User: One tyrosine catches my eye on this bacterial response regulator. It lies on a strand beside an aspartate, with greasy residues and charges of both signs close by. I want a minibinder to cover that face.
Target, a bacterial response regulator: MNSINLLIVDDEKRFLSTAKRLLDKRGMDTTICSNGPDALKILEECSIDVVLLDIKMPGGIDGMELLRRIRQERPDIEVILLTGHVSVESAVEGLKLGAFDYLLKPLTISEIQAKVEEAFARKQTKKEVARREEVDEGTDRPLTAGTRSTG
Starting minibinder: SEQARRNFELSNVVIDEYRASKTPEEFQAAVLARLASGADGVTLSELLRILVKRLIEEQDAGNKEIARVLHAAIAILYELHPELAKAGLLRPDN

Computed backbone of the complex, before any changes:
């Protein structure tokens, strides 16, 4: 199985370096960055399957705005929110914007790995459903012609 | 699903405990005792995620009183989280 391409976006450098080292040992292809603008460049230039994203970051684009942009522009990417300090409002907003899930720091590396694998599996399931719908459109199926009976 | 039913029931237990408690400290102690018992098989972090998801459901359904209770309960339980965070941003697996 090919490694999962993981991006971690968080302003805590010790967390980033430690998580990258440990997750790479577990077979991930982990890219790290510490701000929203760099994350956007990475998402444009690199193949990323899953993003771990800190809700609160300095640097112009906060985590909620980055989540919104990813969900709008790259719905194929699953986003997991990470936070050490969550407000109830931020957690609710993140899930409503379409984050796969959120996790509270501190975490074990096994917890991170398991959640990333769950998110990747959902990404692959969406891909498989889309492929099946494409094949089904290739069969001789009558179009449902809507006859509108409006006043 | 069976897991969704268990999560719903657990969130009801927490709502009831919040309503029964006289102080935030009493509520925190009751929840910690339940988590320590292992009866539900969840960590504090998992419980908090269950409660936030339940809050979203109740907000979407327009159930303002339950949503207010959940919001307060979650905020009080988040105060327990900093004590766990003293062990560092990443915990060892064992």
């Amino acid at each position: 199985m090919n490694s999962i391409n993981l991006l971690i976006v968080d302003d805590e450098k010790r967390f980033l370096s430690t998580a990258k080292r440990l997750l790479d040992k577990r077979g991930m292809d982990t890219t790290i960055c510490s701000n929203g603008p760099d994350a956007l460049k990475i998402l444009e230039e690199c193949s990323i399957d899953v993003v771990l994203l800190d809700i609160k970051m300095p640097g112009g684009i906060d985590g909620m705005e980055l989540l919104r942009r990813i969900r709008q522009e790259r719905p194929d990417i699953e986003v997991i929110l990470l936070t050490g300090h969550v407000s109830v409002e931020s957690a609710v907003e993140g899930l409503k914007l379409g984050a796969f899930d959120y996790l509270l720091k501190p975490l074990t590396i096994s917890e991170i790995q398991a959640k990333v694998e769950e998110a990747f599996a959902r990404k692959q399931t969406k891909k498989e459903v889309a492929r099946r719908e494409e094949v089904d459109e290739g069969t001789d199926r009558p179009l449902t012609a809507g006859t509108r009976s409006t006043g | 699903s069976e897991q969704a039913r268990r999560n719903f029931e657990l969130s009801n237990v927490v709502i009831d405990e919040y309503r029964a408690s006289k102080t935030p400290e009493e509520f925190q102690a009751a929840v910690l005792a339940r988590l320590a018992s292992g009866a539900d098989g969840v960590t504090l972090s998992e419980l908090l995620r269950i409660l936030v998801k339940r809050l979203i459901e109740e907000q979407d359904a327009g159930n303002k009183e339950i949503a207010r209770v959940l919001h307060a309960a979650i905020a009080i339980l988040y105060e327990l989280h900093p004590e766990l965070a003293k062990a560092g941003l990443l915990r060892p697996d064992n």
What does the site offer?

Advisor: The tyrosine is the target's Tyr102, next to Asp101. Nearby, the target's Val88, Val92 and Leu95 offer a greasy helical surface, Lys96 and Lys115 carry positive charge, and Lys105 and Pro106 begin a loop. Across from them lie Glu12, Phe15 and Arg26. Such a face calls for oily side chains in some places and matched charges in others. Every structure and every verdict on binding below comes from computed models; nothing has been measured.

User: The starting design is the first incumbent. What's the likely effect of R49E+I74V+G88Y on binding?

Advisor: Likely a loss in binding. Arg49 is on the binder's helix 3, Ile74 on helix 4 and Gly88 in the loop near the end of the chain. The edits reverse a charge, trim an oily side chain and put a large aromatic ring where there was none. The models give no trustworthy placement on the target before or after, so no contact explains the drop, and the blame can't be divided among the edits. The incumbent stays.

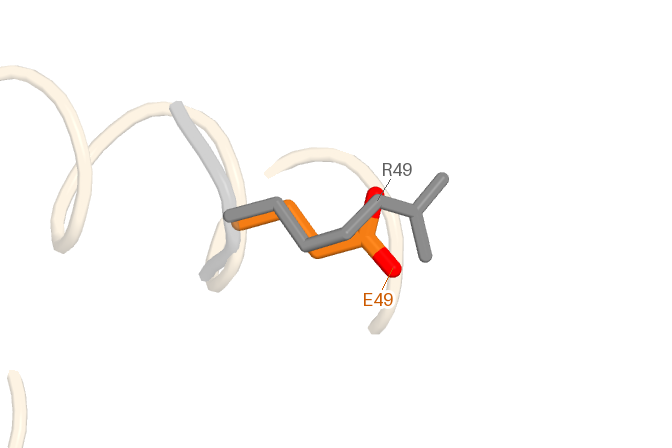
R49E on the binder, with the old side chain in gray and the new one in orange; no target residue, which would be blue, is close enough to be drawn. Dashes in these pictures mark polar contacts in a single prediction; the text counts only contacts that most of the models share.

User: So if I introduce D60E, does predicted binding go down?

Advisor: No, it is expected to hold steady. Asp60 is on the binder's helix 3, and glutamate keeps its negative charge on a slightly longer side chain. That similarity may be why little changes, though neither version has a pose firm enough to show what the residue touches. The incumbent is kept.

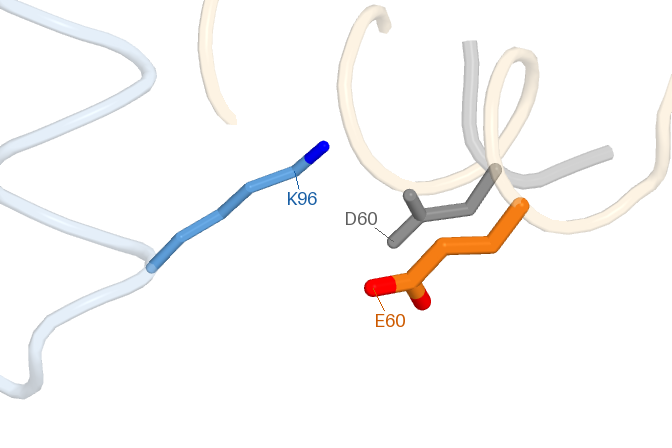
D60E on the binder, with the target's Lys96.

User: Does A85L improve binding, or is it a liability?

Advisor: Neither; it's predicted to be neutral. Ala85 sits in the binder's loop just after helix 4, and leucine makes it bulkier and oilier. With no reliable pose for either version, the models can't say whether the extra bulk finds anything to rest against. The incumbent doesn't change.

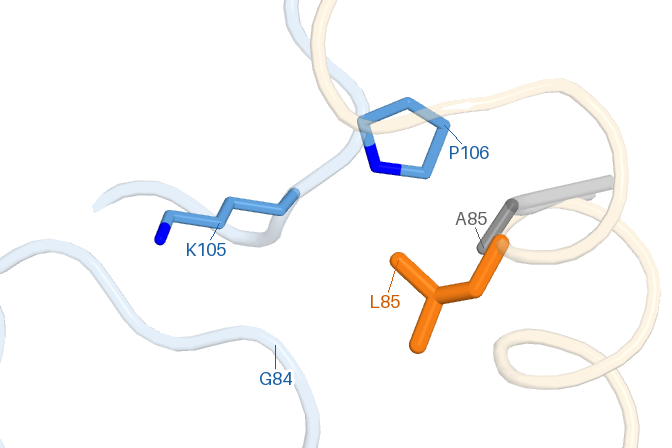
A85L on the binder, with the target's Gly84, Lys105 and Pro106.

User: Is I56V an upgrade over the incumbent for binding?

Advisor: No, the models call it a sideways move. Ile56 is on the binder's helix 3, and valine is the same kind of side chain, only a little smaller. Keeping the oily character probably keeps the behavior, but again there are no dependable contacts to check that against. The incumbent carries on.

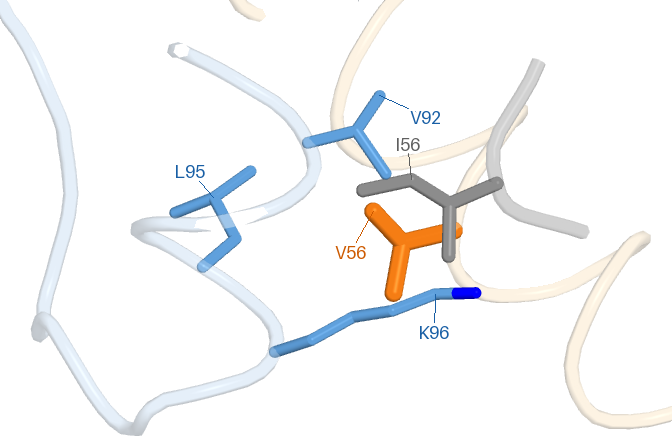
I56V on the binder, with the target's Val92, Leu95 and Lys96.

User: Where does the L55N variant land relative to the incumbent?

Advisor: Below it, by prediction. Leu55 is the neighbor of Ile56 on the binder's helix 3, and here an oily side chain gives way to a polar one. The likely reason is that lost oiliness, but the contacts can't confirm it, since neither version settles into a believable pose. The edit is dropped.

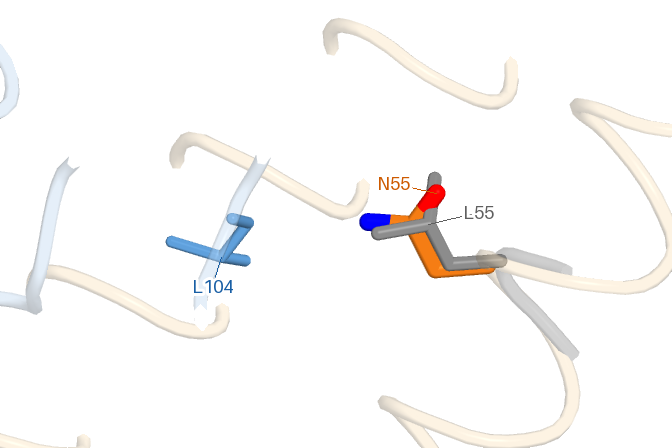
L55N on the binder, with the target's Leu104.

User: Gain, loss or no change in predicted binding from R49H?

Advisor: Loss. This is helix 3 of the binder again, at the arginine that was also edited in the first step. Histidine is shorter and carries much less positive charge at neutral pH, so weaker charge is a fair guess at the cause. The contacts are still unresolved on both sides of the edit. Arg49 stays in the incumbent.

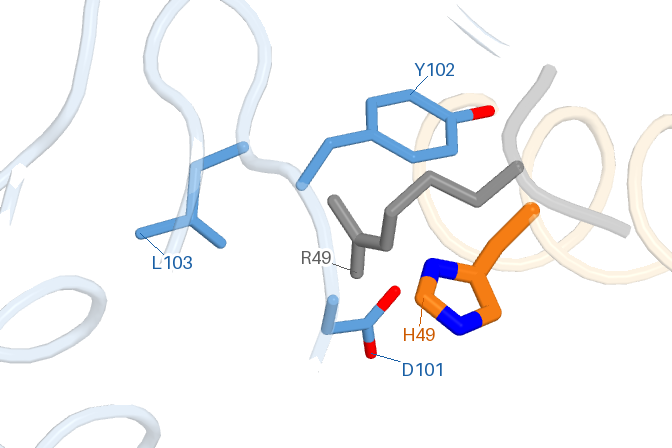
R49H on the binder, with the target's Asp101, Tyr102 and Leu103.

User: What's the likely effect of D93W?

Advisor: Likely a loss in binding. Asp93 is in the loop at the very end of the binder, and the edit swaps a small negative side chain for a large aromatic one. Losing the charge may matter, but with no settled pose before or after, that is only a guess. The incumbent keeps Asp93.

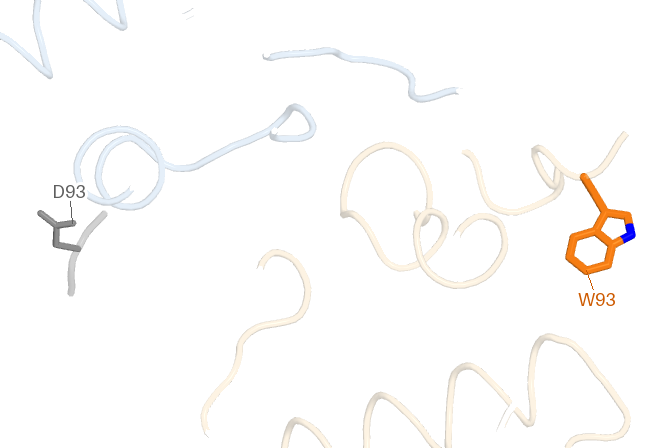
D93W on the binder, with no target residue close enough to be drawn.

User: So if I introduce L89T, does predicted binding go down?

Advisor: No, it goes up. Leu89 is in the binder's final loop, and until now its contacts could not be read. With threonine there, the models reach a confident pose: Thr89 hydrogen-bonds to the target's Glu12, packs against Phe15 and Lys105, and pairs backbone to backbone with Leu107. A small polar side chain probably suits Glu12 better than leucine's plain hydrocarbon does. L89T is carried forward, so the incumbent is now the start plus this edit.

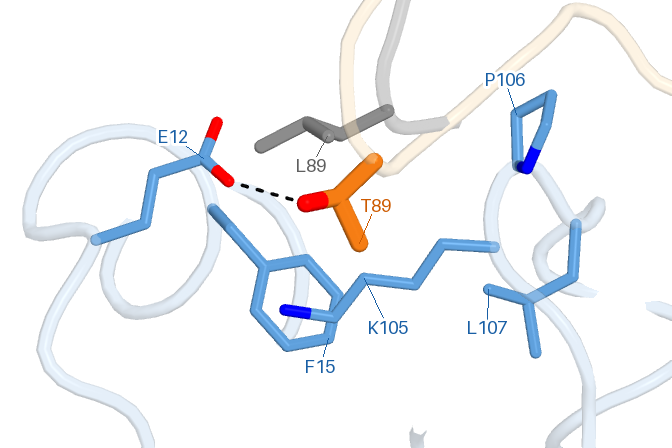
L89T on the binder, with the target's Glu12, Phe15, Lys105, Pro106 and Leu107.

User: On top of that, does P82Y improve binding, or is it a liability?

Advisor: It improves binding, and by a large margin in the predictions. Pro82 is near the end of the binder's helix 4 and has no steady contact with the target. Tyr82 reaches the target's His85, but only lightly. An aromatic side chain can suit a histidine, yet so slight a touch doesn't account for so large a gain, and the contacts leave the rest unexplained. The incumbent now holds L89T and P82Y.

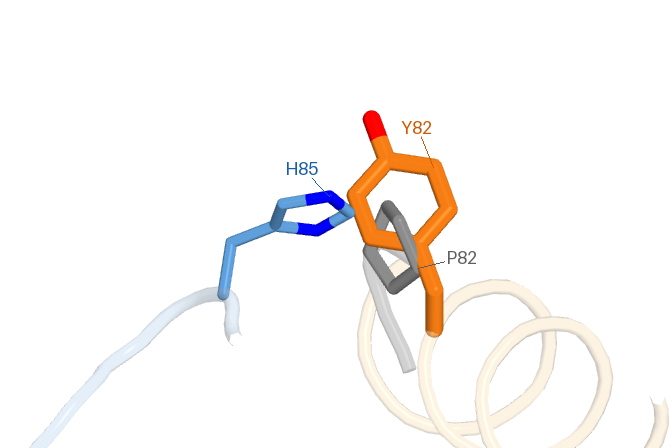
P82Y on the binder, with the target's His85.

User: Is R49M+K53P+P92W an upgrade over the incumbent for binding?

Advisor: No, it's a steep predicted downgrade. In the incumbent, Arg49 and Lys53 on the binder's helix 3 both form salt bridges with the target's Asp101. Arg49 also packs on Tyr102, despite sitting near the like-charged Lys115, while Pro92 in the final loop just grazes Thr108. With the edits in, the confident pose is gone. Losing both positive charges opposite Asp101 is the likeliest reason, but the edits came together and can't be ranked. The incumbent stands.

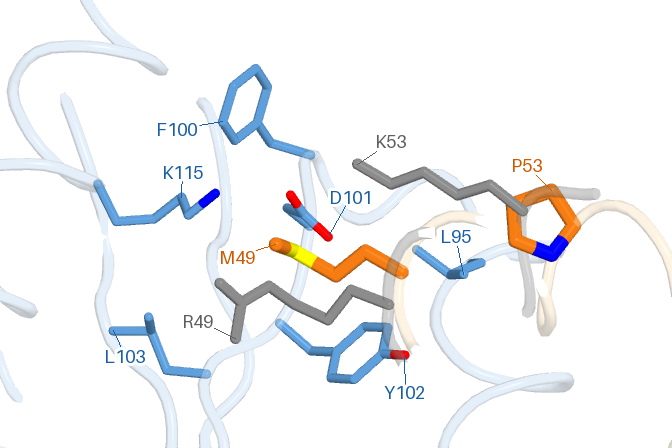
R49M and K53P on the binder, with the target's Leu95, Phe100, Asp101, Tyr102, Leu103 and Lys115.

User: Where does the L90F variant land relative to the incumbent?

Advisor: Below it, in the predictions. Leu90 is in the binder's final loop and has no steady contact with the target. Phe90 packs on the target's Phe15, Thr18 and Ile109, and the binder's Asp93 comes to rest on Ser110. On paper that is a fuller interface, so the contacts don't explain the loss. Leu90 remains.

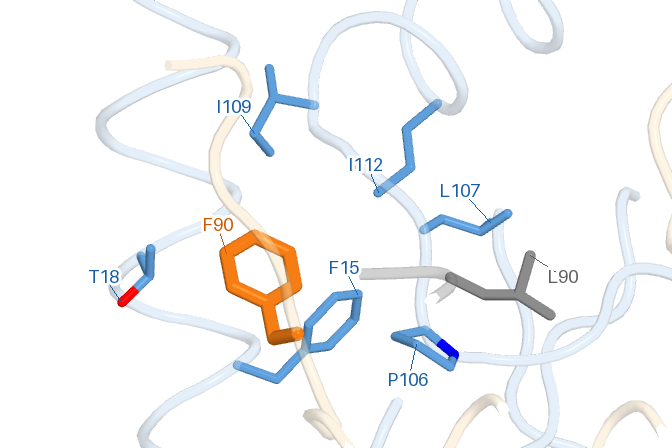
L90F on the binder, with the target's Phe15, Thr18, Pro106, Leu107, Ile109 and Ile112.

User: Gain, loss or no change in predicted binding from G88Q?

Advisor: Loss, and a large one. Gly88 is in the same loop of the binder and makes no steady contact. Gln88 manages only a faint brush with the target's Pro106, which doesn't explain the size of the drop. One possibility is size: glycine has no side chain to accommodate, and glutamine has a long one. The incumbent keeps its glycine.

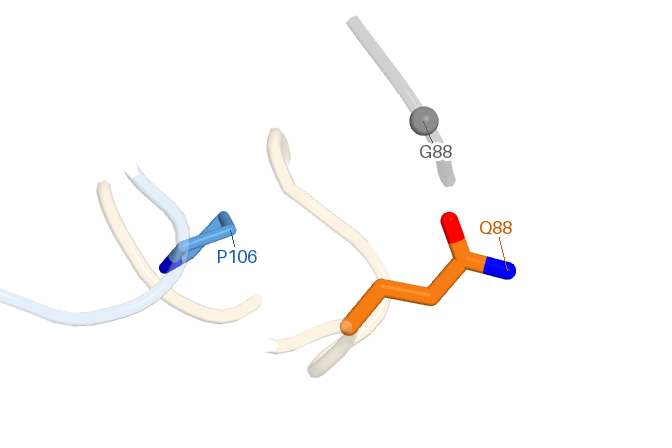
G88Q on the binder, with the target's Pro106.

User: What's the likely effect of R49L+I56M+L90I?

Advisor: Likely a heavy loss in binding. Leu49 still packs on the target's Asp101 and Tyr102, but the salt bridge Arg49 made with Asp101 is gone. Met56, also on the binder's helix 3, rests on Val92, Leu95 and Lys96 just as Ile56 did. In the loop, Ile90 gains packing on Phe15, Thr18, Ala19 and Ile109. The missing charge at position 49 is the best guess at a cause, though the edits were not tested apart. None is kept.

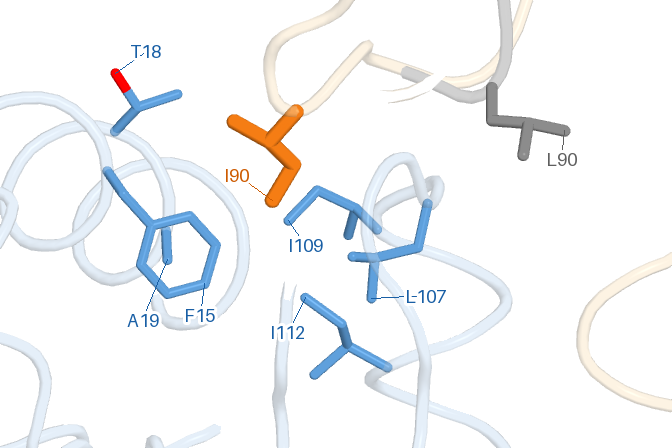
L90I on the binder, with the target's Phe15, Thr18, Ala19, Leu107, Ile109 and Ile112.

User: So if I introduce D93E, does predicted binding go down?

Advisor: Yes, it drops. That is a surprise from the contacts alone. Asp93 in the binder's end loop only skims the target's Thr108, whereas Glu93 forms a salt bridge with Arg26, packs on Thr108, and hydrogen-bonds to Ser110 and to the backbone of Ile109 and Ser110. Nothing in those contacts accounts for the loss. The incumbent goes on with Asp93.

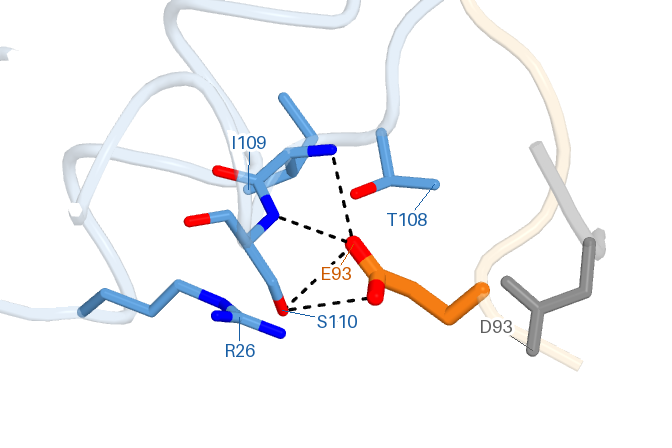
D93E on the binder, with the target's Arg26, Thr108, Ile109 and Ser110.

User: Does Y78F+K86A+D93E improve binding, or is it a liability?

Advisor: It improves binding, according to the models. Tyr78 on the binder's helix 4 packs on the target's Val86, Val88 and Leu104; Phe78 keeps that packing and adds Ser87. Lys86, in the loop after that helix, has no steady contact, and Ala86 lightly meets Pro106. Glu93 makes the same contacts as in the previous step. Elsewhere, the side chains of the binder's Tyr82 and Arg91 gain hydrogen bonds to the backbone of Val86 and Pro106. D93E alone was predicted to lose, so the gain depends on its company, but Y78F and K86A are not separated. A purely oily ring may simply suit the greasy patch under position 78. All these edits join L89T and P82Y in the incumbent.

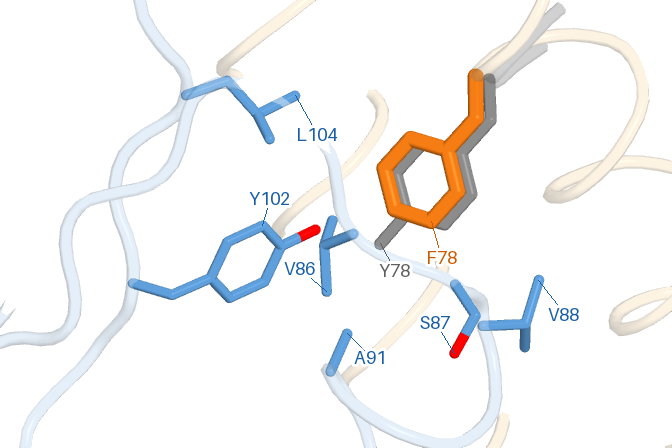
Y78F on the binder, with the target's Val86, Ser87, Val88, Ala91, Tyr102 and Leu104.

User: Is V13I+E83Q+L90F an upgrade over the incumbent for binding?

Advisor: No, it's a predicted downgrade. Val13 on the binder's helix 1 and Glu83 on helix 4 have no steady contact with the target before or after. Leu90 now packs on the target's Phe15 and Thr18, while Phe90 only skims Pro106, Leu107, Thr108 and Ile109. Thr89 also loses its packing on Phe15 and its backbone pairing with Leu107, and Arg91 loses its bond to the backbone of Pro106. The larger ring may crowd this loop, though the edits came as a set. The incumbent is unchanged.

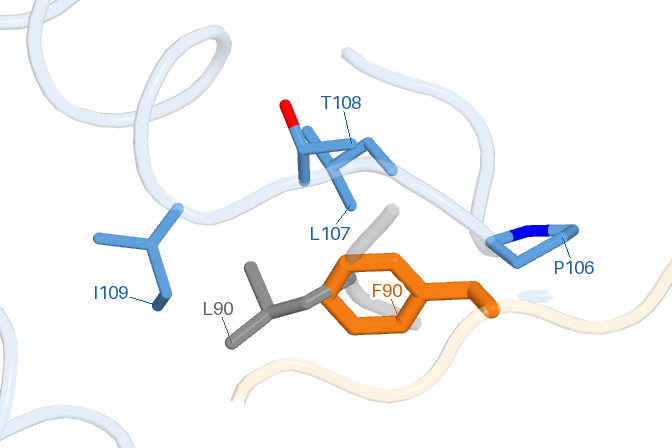
L90F on the binder, with the target's Pro106, Leu107, Thr108 and Ile109.

User: Where does the L55Q variant land relative to the incumbent?

Advisor: Below it, by prediction. Leu55 on the binder's helix 3 packs on the target's Val92, and Gln55 scarcely meets it. Arg91's bond to the backbone of Pro106 disappears as well. A polar side chain is a poor match for valine, which also fits the earlier predicted loss with asparagine here. Leu55 stays.

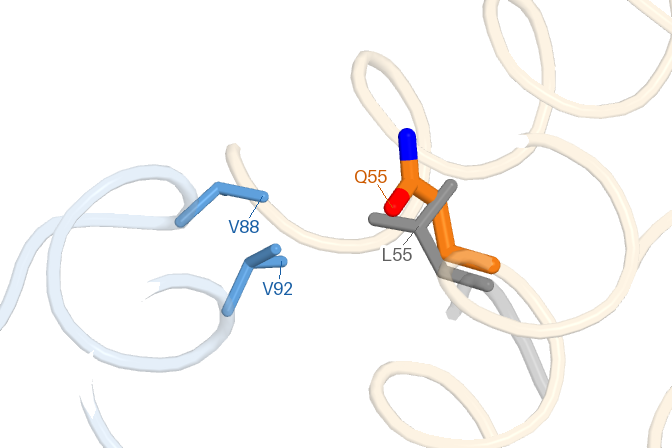
L55Q on the binder, with the target's Val88 and Val92.

User: Which design is best overall, and what does this target want from a binder?

Advisor: The best is the incumbent carrying L89T, P82Y, Y78F, K86A and D93E, predicted to bind far better than the start.
Best design: SEQARRNFELSNVVIDEYRASKTPEEFQAAVLARLASGADGVTLSELLRILVKRLIEEQDAGNKEIARVLHAAIAILFELHYELAAAGTLRPEN

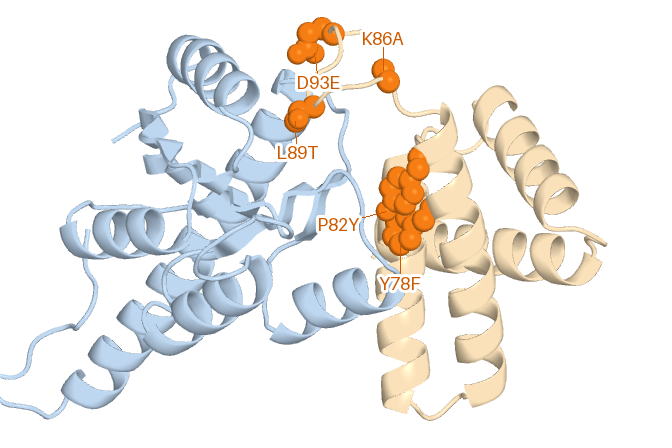
The whole final complex, with the target in pale blue, the binder in pale orange, and the side chains that differ from the start as orange spheres.

Advisor: The predictions favor a binder whose helix 3 mixes charge and oil. Arg49 and Lys53 should stay positive to meet the target's Asp101. Every replacement tried at 49 was predicted to lose, although only histidine was tested alone. Leu55 should stay oily against Val92, since both polar swaps were predicted to hurt. Val52 and Ile56 cover the same greasy stretch, and position 56 seems to tolerate valine. Position 60 wants an acid, which in the final model pairs with Lys96.

On helix 4, an aromatic at 78 suits Val86, Val88 and Leu104, with phenylalanine favored only as part of a set. Tyrosine at 82 is the clearest single gain in the predictions, though its contacts don't fully say why.

In the final loop, the models favor threonine at 89, near Glu12, and leucine at 90, where phenylalanine was predicted to lose both alone and in company. Keep glycine at 88. Arg91 is worth keeping for its salt bridge with Glu111 and its hold on Pro106. Glutamate at 93 reaches Arg26, but it was predicted to help only alongside Y78F and K86A, so treat it as dependent on its surroundings.

Avoid removing the positive charge opposite Asp101, placing polar side chains over Val92, or adding bulk to the final loop just because it promises more contact. Several edits here gained contacts and were still predicted to bind worse.